User: The target is a DUF7768 domain-containing protein.

Target sequence: MAEILTCQTLTPRQMRRVILESPYAGDIVRNVAYARACVKDALLRGEAPLVSHLLYTQPGILDDNVQRERAHGINAGHAWMHLADAVVVYTDRGISAGMEAGISMARFNGVPVEYRSGITYQVGGADYLAGYRR

Starting minibinder sequence: MSRSDAREERRRQRKADIRKNPEPWLGDARKFKRAIETSGDDEIVDIAAIPYRQFRGALAEVVEDGDAPPEVVAFVRQ

Computed backbone of the complex, before any changes:
Amino acid sequence: MAEILTCQTLTPRQMRRVILESPYAGDIVRNVAYARACVKDALLRGEAPLVSHLLYTQPGILDDNVQRERAHGINAGHAWMHLADAVVVYTDRGISAGMEAGISMARFNGVPVEYRSGITYQVGGADYLAGYRR
Amino acid sequence: MSRSDAREERRRQRKADIRKNPEPWLGDARKFKRAIETSGDDEIVDIAAIPYRQFRGALAEVVEDGDAPPEVVAFVRQ
């Protein structure tokens, strides 16, 4: 039986550090909603997820629509891999080229890969897209 | 352990892993090479370019060190 932990019961040293892989490009609205649900899943497992595709893609950082900036962000995320305890791959929305590169780079850095699925999510950072205009 | 020592240990371990079981490493390298050579999508080429350089570089180092598995030698030299 899997142990259920809350973030409030763990010290930082007790939290596994994971690189989180999930889709971003394409249907960004659904992919971000899915990614956020995956981040929550990882946090509830007692992990500390690094989610570069939700960080480096924020306005004013790197533009994922500019080819070299997308590649730069992916590479920057991979630079953290050697410090991670695992790469965790969430598969419910498929495995993109960026995710495939992440899986291969986990091997390059000697980091185990874990696959996860069954994550339900709701469409819409509705609070950001709708609620902040009210 | 210093950052330099940790990086060198990972490099050493990587080369040892290649010698012990080269096929996953060759598989990744071929996957990235194929993406670069066959894709008309510049974004896919850009995603593959750095990983390909890293995987090919590691395989090439094993060849340069001598006594590399024959399949690694064949890949590096084509």
């Amino acid at each position: 039986m899997a142990e259920i932990l809350t973030c409030q019961t763990l010290t930082p040293r007790q939290m596994r550090r994971v690189i989180l892989e999930s889709p971003y490009a394409g249907d960004i609205v659904r992919n971000v909603a899915y990614a956020r649900a995956c981040v929550k899943d990882a946090l509830l497992r007692g992990e500390a997820p690094l989610v570069s595709h939700l960080l480096y893609t924020q306005p004013g950082i790197l533009d994922d629509n500019v080819q070299r900036e997308r590649a730069h962000g992916i590479n920057a995320g991979h630079a953290w891999m050697h410090l991670a305890d695992a790469v965790v791959v969430y598969t419910d929305r498929g495995i993109s080229a960026g995710m495939e590169a992440g899986i291969s780079m986990a091997r390059f850095n000697g980091v185990p890969v874990e696959y996860r699925s069954g994550i339900t999510y709701q469409v819409g950072g509705a609070d950001y897209l709708a609620g902040y205009r009210r | 352990m210093s950052r330099s020592d940790a990086r060198e240990e990972r490099r050493r371990q990587r080369k040892a892993d290649i010698r012990k079981n080269p096929e996953p490493w060759l598989g990744d390298a071929r996957k990235f090479k194929r993406a670069i050579e066959t894709s008309g999508d510049d974004e896919i080429v850009d995603i593959a370019a750095i990983p390909y350089r890293q995987f090919r570089g590691a395989l090439a180092e094993v060849v340069e060190d001598g006594d590399a598995p024959p399949e690694v030698v064949a890949f590096v030299r084509q």

All structures and binding outcomes discussed here are computed, and none is measured. With the starting design as the parent, what does the binder edit Asp42→Glu do?

Model: Computed binding stays about the same. Asp42, on the binder's third helix, only grazes the target's Gln67, and the longer glutamate does likewise with the same charge. The parent is kept.

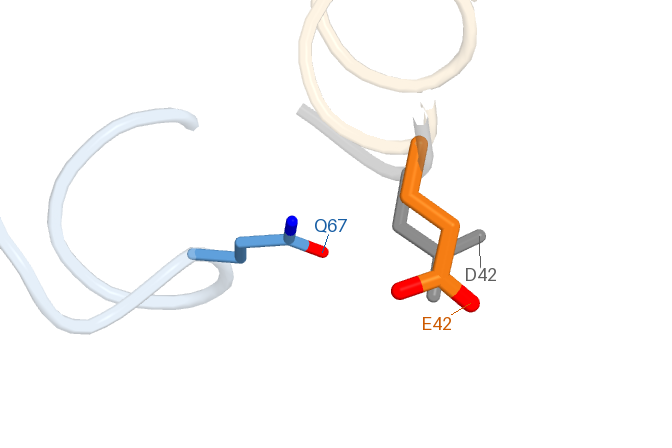
Asp42→Glu beside target Gln67, with the old side chain in gray, the new one in orange and target residues in blue. The close-ups each come from a single predicted structure, whose polar contacts are dashed; the discussion ignores those that don't recur across predictions.

User: What about Arg14→Ser together with Ile47→Glu?

Model: This variant is predicted to bind far worse. In the parent, Arg14 on the first helix lies against target Phe108 and hydrogen-bonds to its backbone, while Ile47 on the third rests on target Ile74, Ala97 and Gly98. Serine may be too short, and glutamate brings a charge to a nonpolar patch. No reliable complex is predicted, and the pair cannot show how much each edit costs.

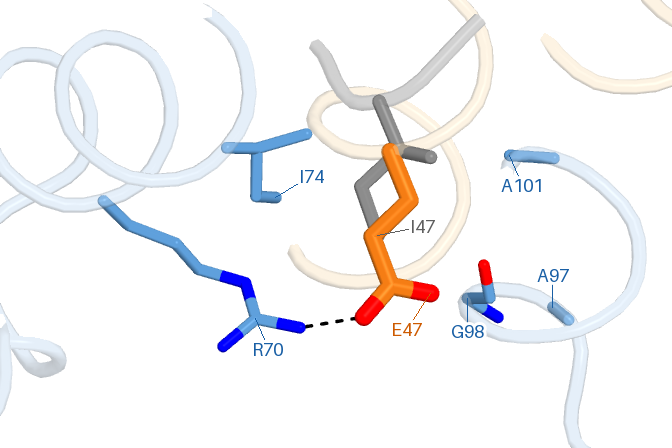
Ile47→Glu among target Arg70, Ile74, Ala97, Gly98 and Ala101.

User: How does Pro51→His fare?

Model: Computed binding goes down sharply. Pro51, in the binder's third helix, sits against target Met105. The variant cannot be placed on the target with confidence, so it is only an inference that the histidine ring is too large or too polar for this spot.

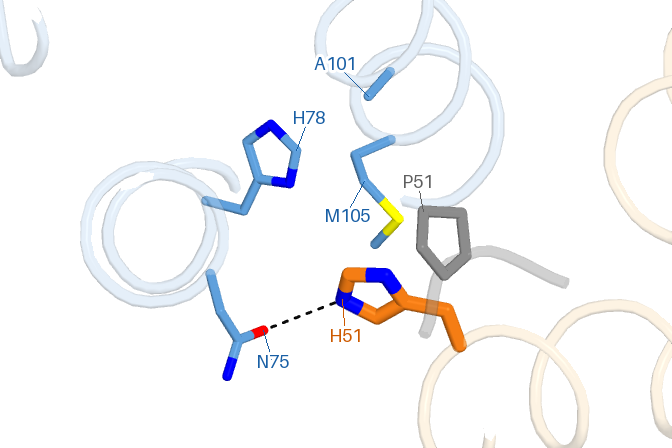
Pro51→His with target Asn75, His78, Ala101 and Met105.

User: And Asp42→Pro?

Model: It ranks level with the parent. The backbone at Pro42 hydrogen-bonds to target Gln67, which aspartate only brushed. Elsewhere the binder's third helix gains some packing and its second loses some, with no net benefit, so the edit is dropped.

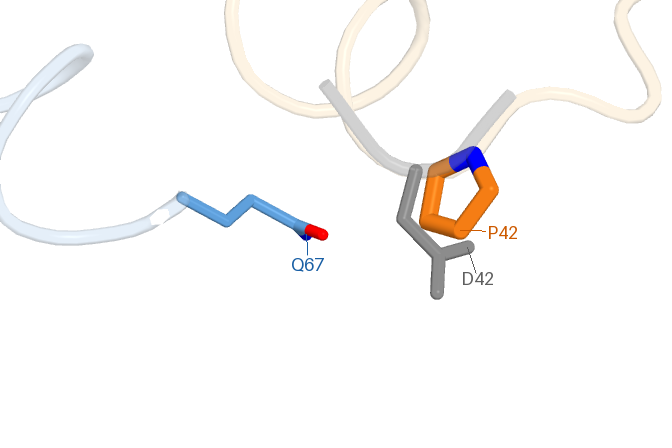
Asp42→Pro next to target Gln67.

User: What happens with Phe55→Gln?

Model: The variant ranks far lower. Phe55, on the binder's third helix, nestles against target Ser104, Met105 and Phe108. A flexible, polar amide probably cannot replace an aromatic ring on this largely hydrophobic surface, though there is no dependable model of the new complex to inspect.

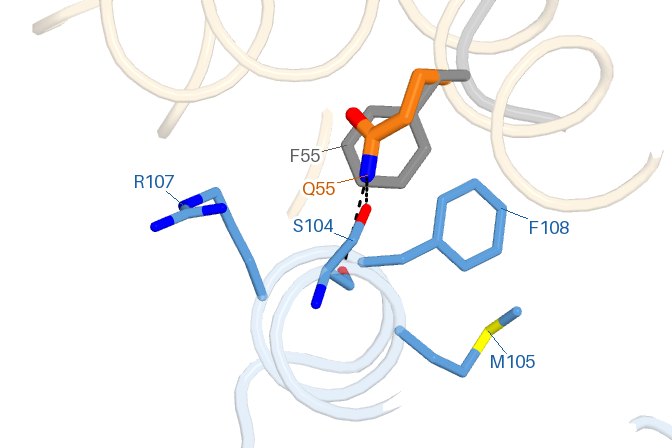
Phe55→Gln facing target Ser104, Met105, Arg107 and Phe108.

User: Suppose Arg14→Val is combined with Lys31→Leu?

Model: Predicted binding is much worse, and the binder's placement becomes uncertain. Valine cannot supply Arg14's side-chain hydrogen bond to the backbone of target Phe108. On the binder's second helix, leucine cannot reproduce Lys31's salt bridge to target Glu100 or its hydrogen bond to Ser104. Either loss could contribute.

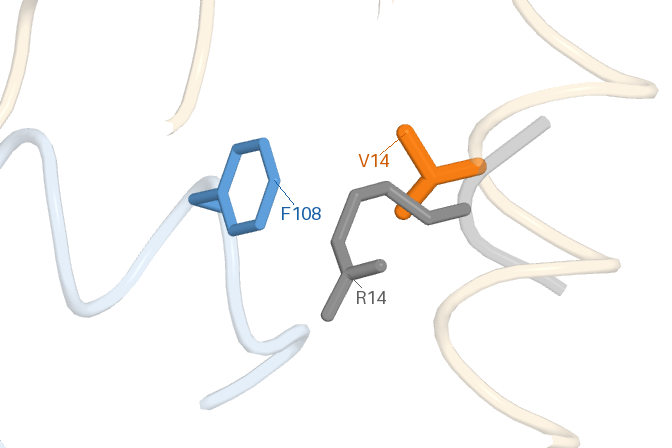
Arg14→Val beside target Phe108.

User: What about Arg14→Lys with Phe55→Trp?

Model: Computed binding falls a long way, leaving no trustworthy bound structure. Both edits keep the chemical class, but both alter residues that meet target Phe108. Lysine lacks arginine's flat guanidinium group, and tryptophan may be too bulky for the space phenylalanine fills. Their effects cannot be separated here.

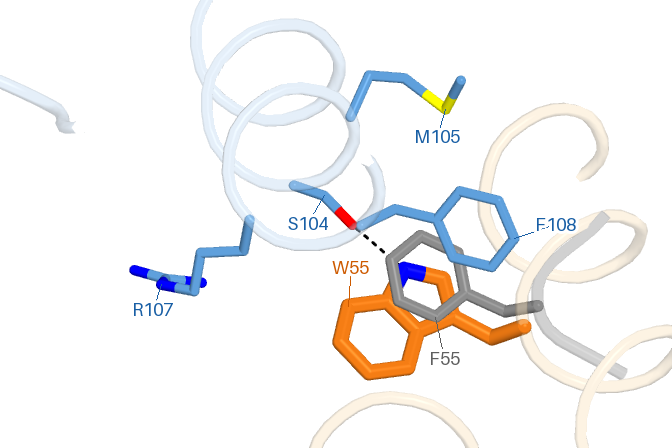
Phe55→Trp with target Ser104, Met105, Arg107 and Phe108.

User: What does Ile50→Phe do?

Model: It is predicted to bind about as well as the parent. Either side chain reaches from the third helix to target Asn75. Binder Ala58 picks up target Phe108 while binder Phe55 loses target Met105. The larger ring seems tolerated, but it is not carried forward.

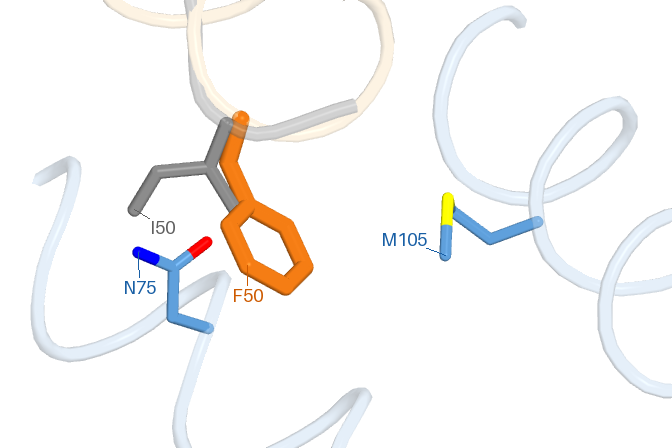
Ile50→Phe near target Asn75 and Met105.

User: And Arg14→Ser on its own?

Model: That variant ranks far lower, with no convincing placement on the target. The edit is therefore damaging by itself, plausibly because serine can neither cover target Phe108 nor reach its backbone. It could account for the earlier result with Ile47→Glu, so the cost of that glutamate remains unknown.

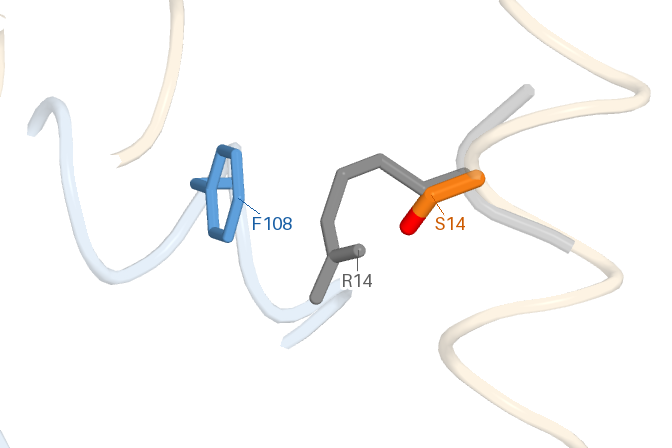
Arg14→Ser opposite target Phe108.

User: How does Gln54→Lys compare?

Model: It is predicted to bind better, and it becomes the parent. Gln54, on the third helix, touches target Phe108, whereas lysine lies against both Met105 and Phe108. Its longer hydrocarbon stretch probably suits these nonpolar side chains, and no salt bridge appears. Other contacts shift too: binder Ile50 moves from target Asn75 to Ile74, and binder Pro51 gains target Ala101, while binder Phe55 gives up Met105.

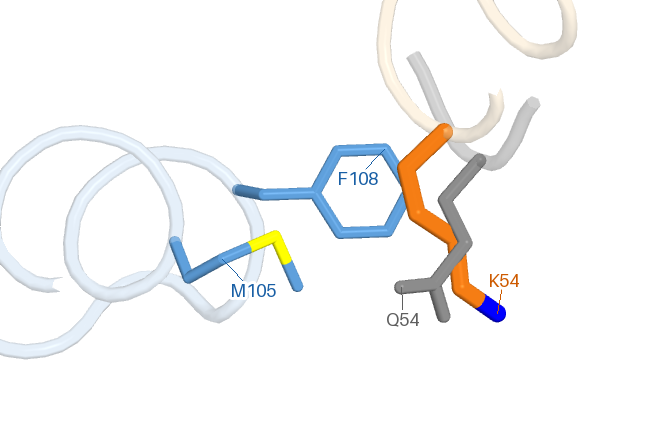
Gln54→Lys alongside target Met105 and Phe108.

User: On that parent, what does Asp28→Thr do?

Model: Computed binding hardly moves. Asp28, on the binder's second helix, hydrogen-bonds to target Ser104 and forms a salt bridge with Arg107, while threonine merely skims Ser104. Those polar contacts may be worth little overall, perhaps because water competes for them. Asp28 stays.

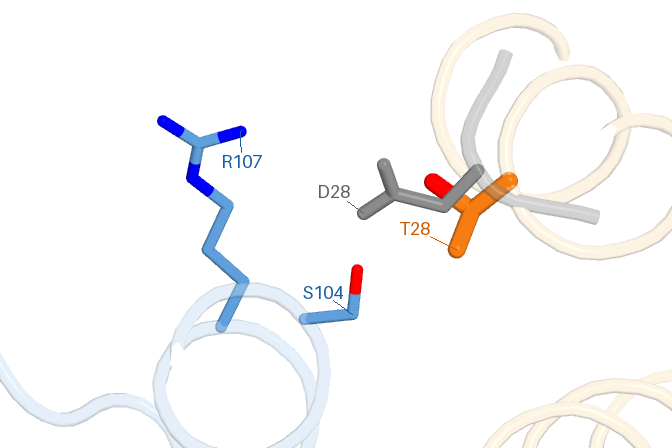
Asp28→Thr near target Ser104 and Arg107.

User: What about Phe32→His?

Model: Computed binding goes up by a large margin, making this the new parent. Phe32, on the second helix, rests on target Ala101 and Ser104. Histidine lies against Glu100 and Ser104 and adds a hydrogen bond to the serine, so a smaller, polar ring appears to match this polar stretch better. Binder Ile44 also meets target Ala97, although binder Glu43 now sits near another negative charge, target Asp64.

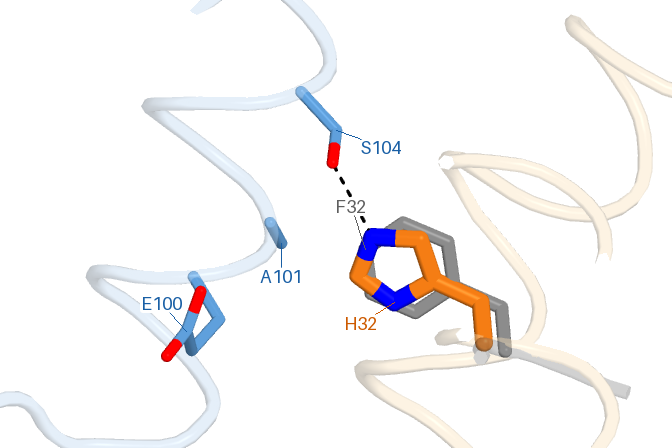
Phe32→His with target Glu100, Ala101 and Ser104.

User: How does Lys54→Pro fare?

Model: The ranking is essentially unchanged. Proline still touches target Met105 and Phe108, which fits the idea that packing matters more here than charge. Proline can strain a helix, and some distant contacts change, but no net cost shows. The parent keeps Lys54.

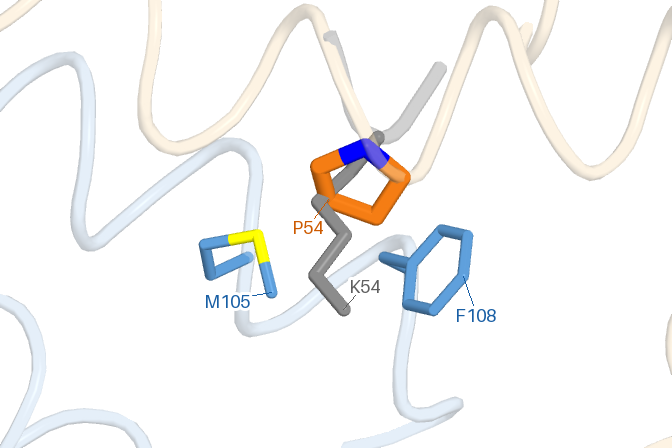
Lys54→Pro beside target Met105 and Phe108.

User: What happens with Lys31→Tyr and Glu43→Arg together?

Model: This variant ranks higher, and both edits are carried forward. On the third helix, Arg43 replaces a likely repulsion from target Asp64 with a salt bridge and also reaches target Ala25, though it lies near the target's positive Arg70. Tyr31 trades lysine's salt bridge with target Glu100 for packing on that residue, and removes a positive charge near target Arg107. Either edit, or both, could supply the gain.

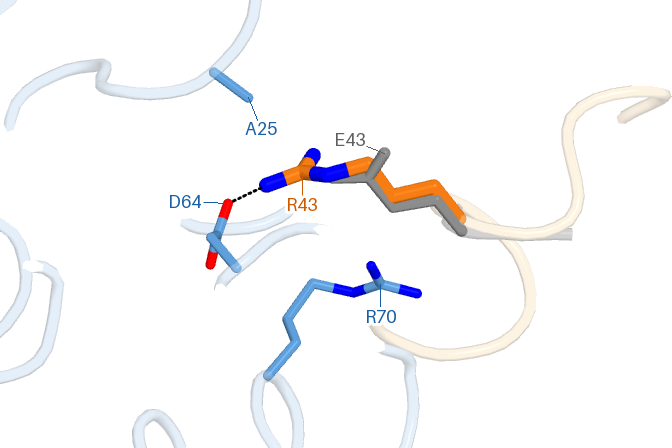
Glu43→Arg among target Ala25, Asp64 and Arg70.

User: And His32→Leu with Arg43→Asp?

Model: The pair is predicted to bind far worse than the parent. Leucine still touches target Ser104 but loses the hydrogen bond to it and the contact with Glu100. Asp43 forms a salt bridge with target Arg70 while giving up Asp64 and Ala25. Binder Asp28 and Tyr31 also lose their contacts with target Ser104 and Glu100, respectively. The new salt bridge apparently cannot offset all this, though neither edit can be singled out.

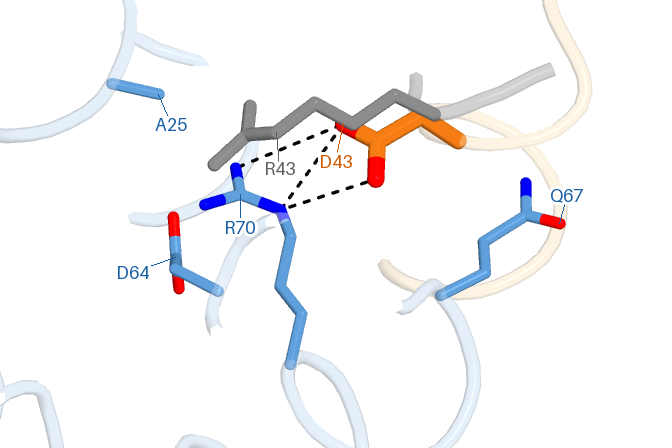
Arg43→Asp with target Ala25, Asp64, Gln67 and Arg70.

User: What about Tyr31→Lys plus Pro51→Val?

Model: Computed binding holds steady, so the parent stands. Lys31 regains its salt bridge to target Glu100, and valine sits on target Ala101 and Met105 as proline does. This hints that Arg43 mattered more than Tyr31 in their joint gain, but the accompanying valine edit leaves that uncertain.

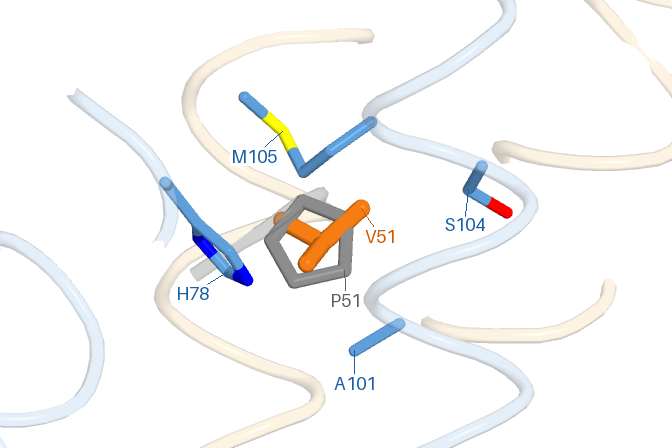
Pro51→Val facing target His78, Ala101, Ser104 and Met105.

User: What does Lys54→His do?

Model: It ranks alongside the parent and is not adopted. Histidine covers target Met105 and Phe108 just as lysine does. Quite different side chains thus fare alike at this position when they reach both residues.

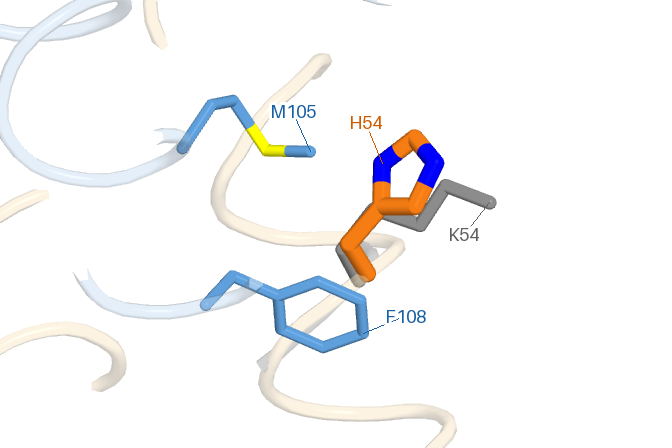
Lys54→His next to target Met105 and Phe108.

User: How about Pro51→Val with Phe55→Tyr?

Model: Predicted binding is about the same, and the parent is retained. Valine again meets target Ala101 and Met105. Tyrosine keeps the ring against target Ser104 and Phe108, adds contact with Arg107 and hydrogen-bonds to the Ser104 backbone. Binder Asp28 loses its own hydrogen bond to that serine, so the changes may roughly cancel.

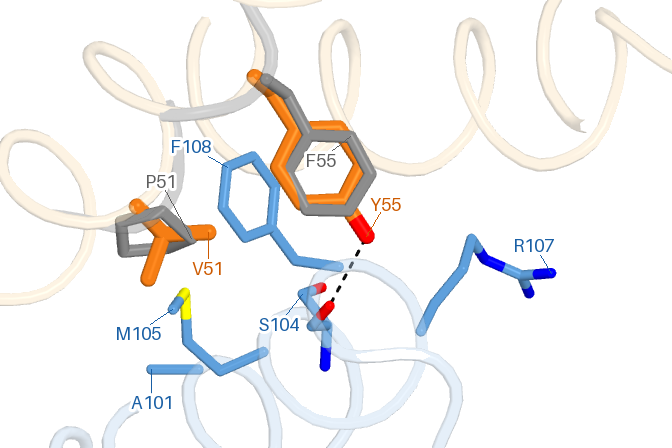
Phe55→Tyr and Pro51→Val with target Ala101, Ser104, Met105, Arg107 and Phe108.

User: And Pro51→Val with Lys54→Pro?

Model: Computed binding goes down. Valine keeps target Ala101 and Met105, but Pro54 now touches only Phe108, and binder Ala58 loses its contact with that ring. Each edit was tolerated in another setting, so moving the proline along the helix may alter its shape enough to draw position 54 off target Met105.

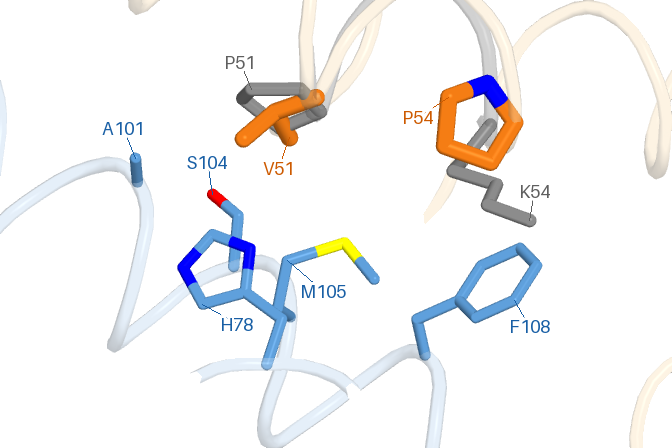
Pro51→Val and Lys54→Pro near target His78, Ala101, Ser104, Met105 and Phe108.

User: Which design ranks highest overall?

Model: The one carrying Lys31→Tyr, Phe32→His, Glu43→Arg and Gln54→Lys. It is predicted to bind far better than the start, and its interface is modelled with confidence.

Final sequence: MSRSDAREERRRQRKADIRKNPEPWLGDARYHKRAIETSGDDRIVDIAAIPYRKFRGALAEVVEDGDAPPEVVAFVRQ

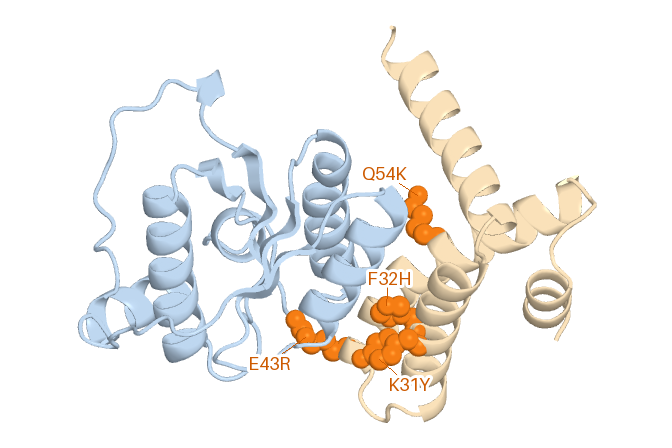
The whole final complex, with the target in pale blue, the binder in pale orange and side chains that differ from the start as orange spheres.

User: What does this target want from a binder?

Model: The predictions favor close packing around target Met105 and Phe108. On the binder, that means arginine at 14, phenylalanine or perhaps tyrosine at 55, and a residue at 54 that reaches both target side chains, as lysine and histidine do. Position 51 suits something compact and nonpolar, either proline or, in some settings, valine.

At the polar parts of the site, they favor histidine at binder position 32, hydrogen-bonding to target Ser104, and probably arginine at 43, pairing with target Asp64, although that arginine is never assessed alone. Binder positions 28, 42 and 50 accept the replacements tried.

The predictions argue against serine at 14, histidine at 51, glutamine at 55, valine at 51 combined with proline at 54, and leucine at 32 combined with aspartate at 43. Even the conservative pairing of lysine at 14 with tryptophan at 55 ranks far lower, which suggests that shape matters as well as chemical class around target Phe108.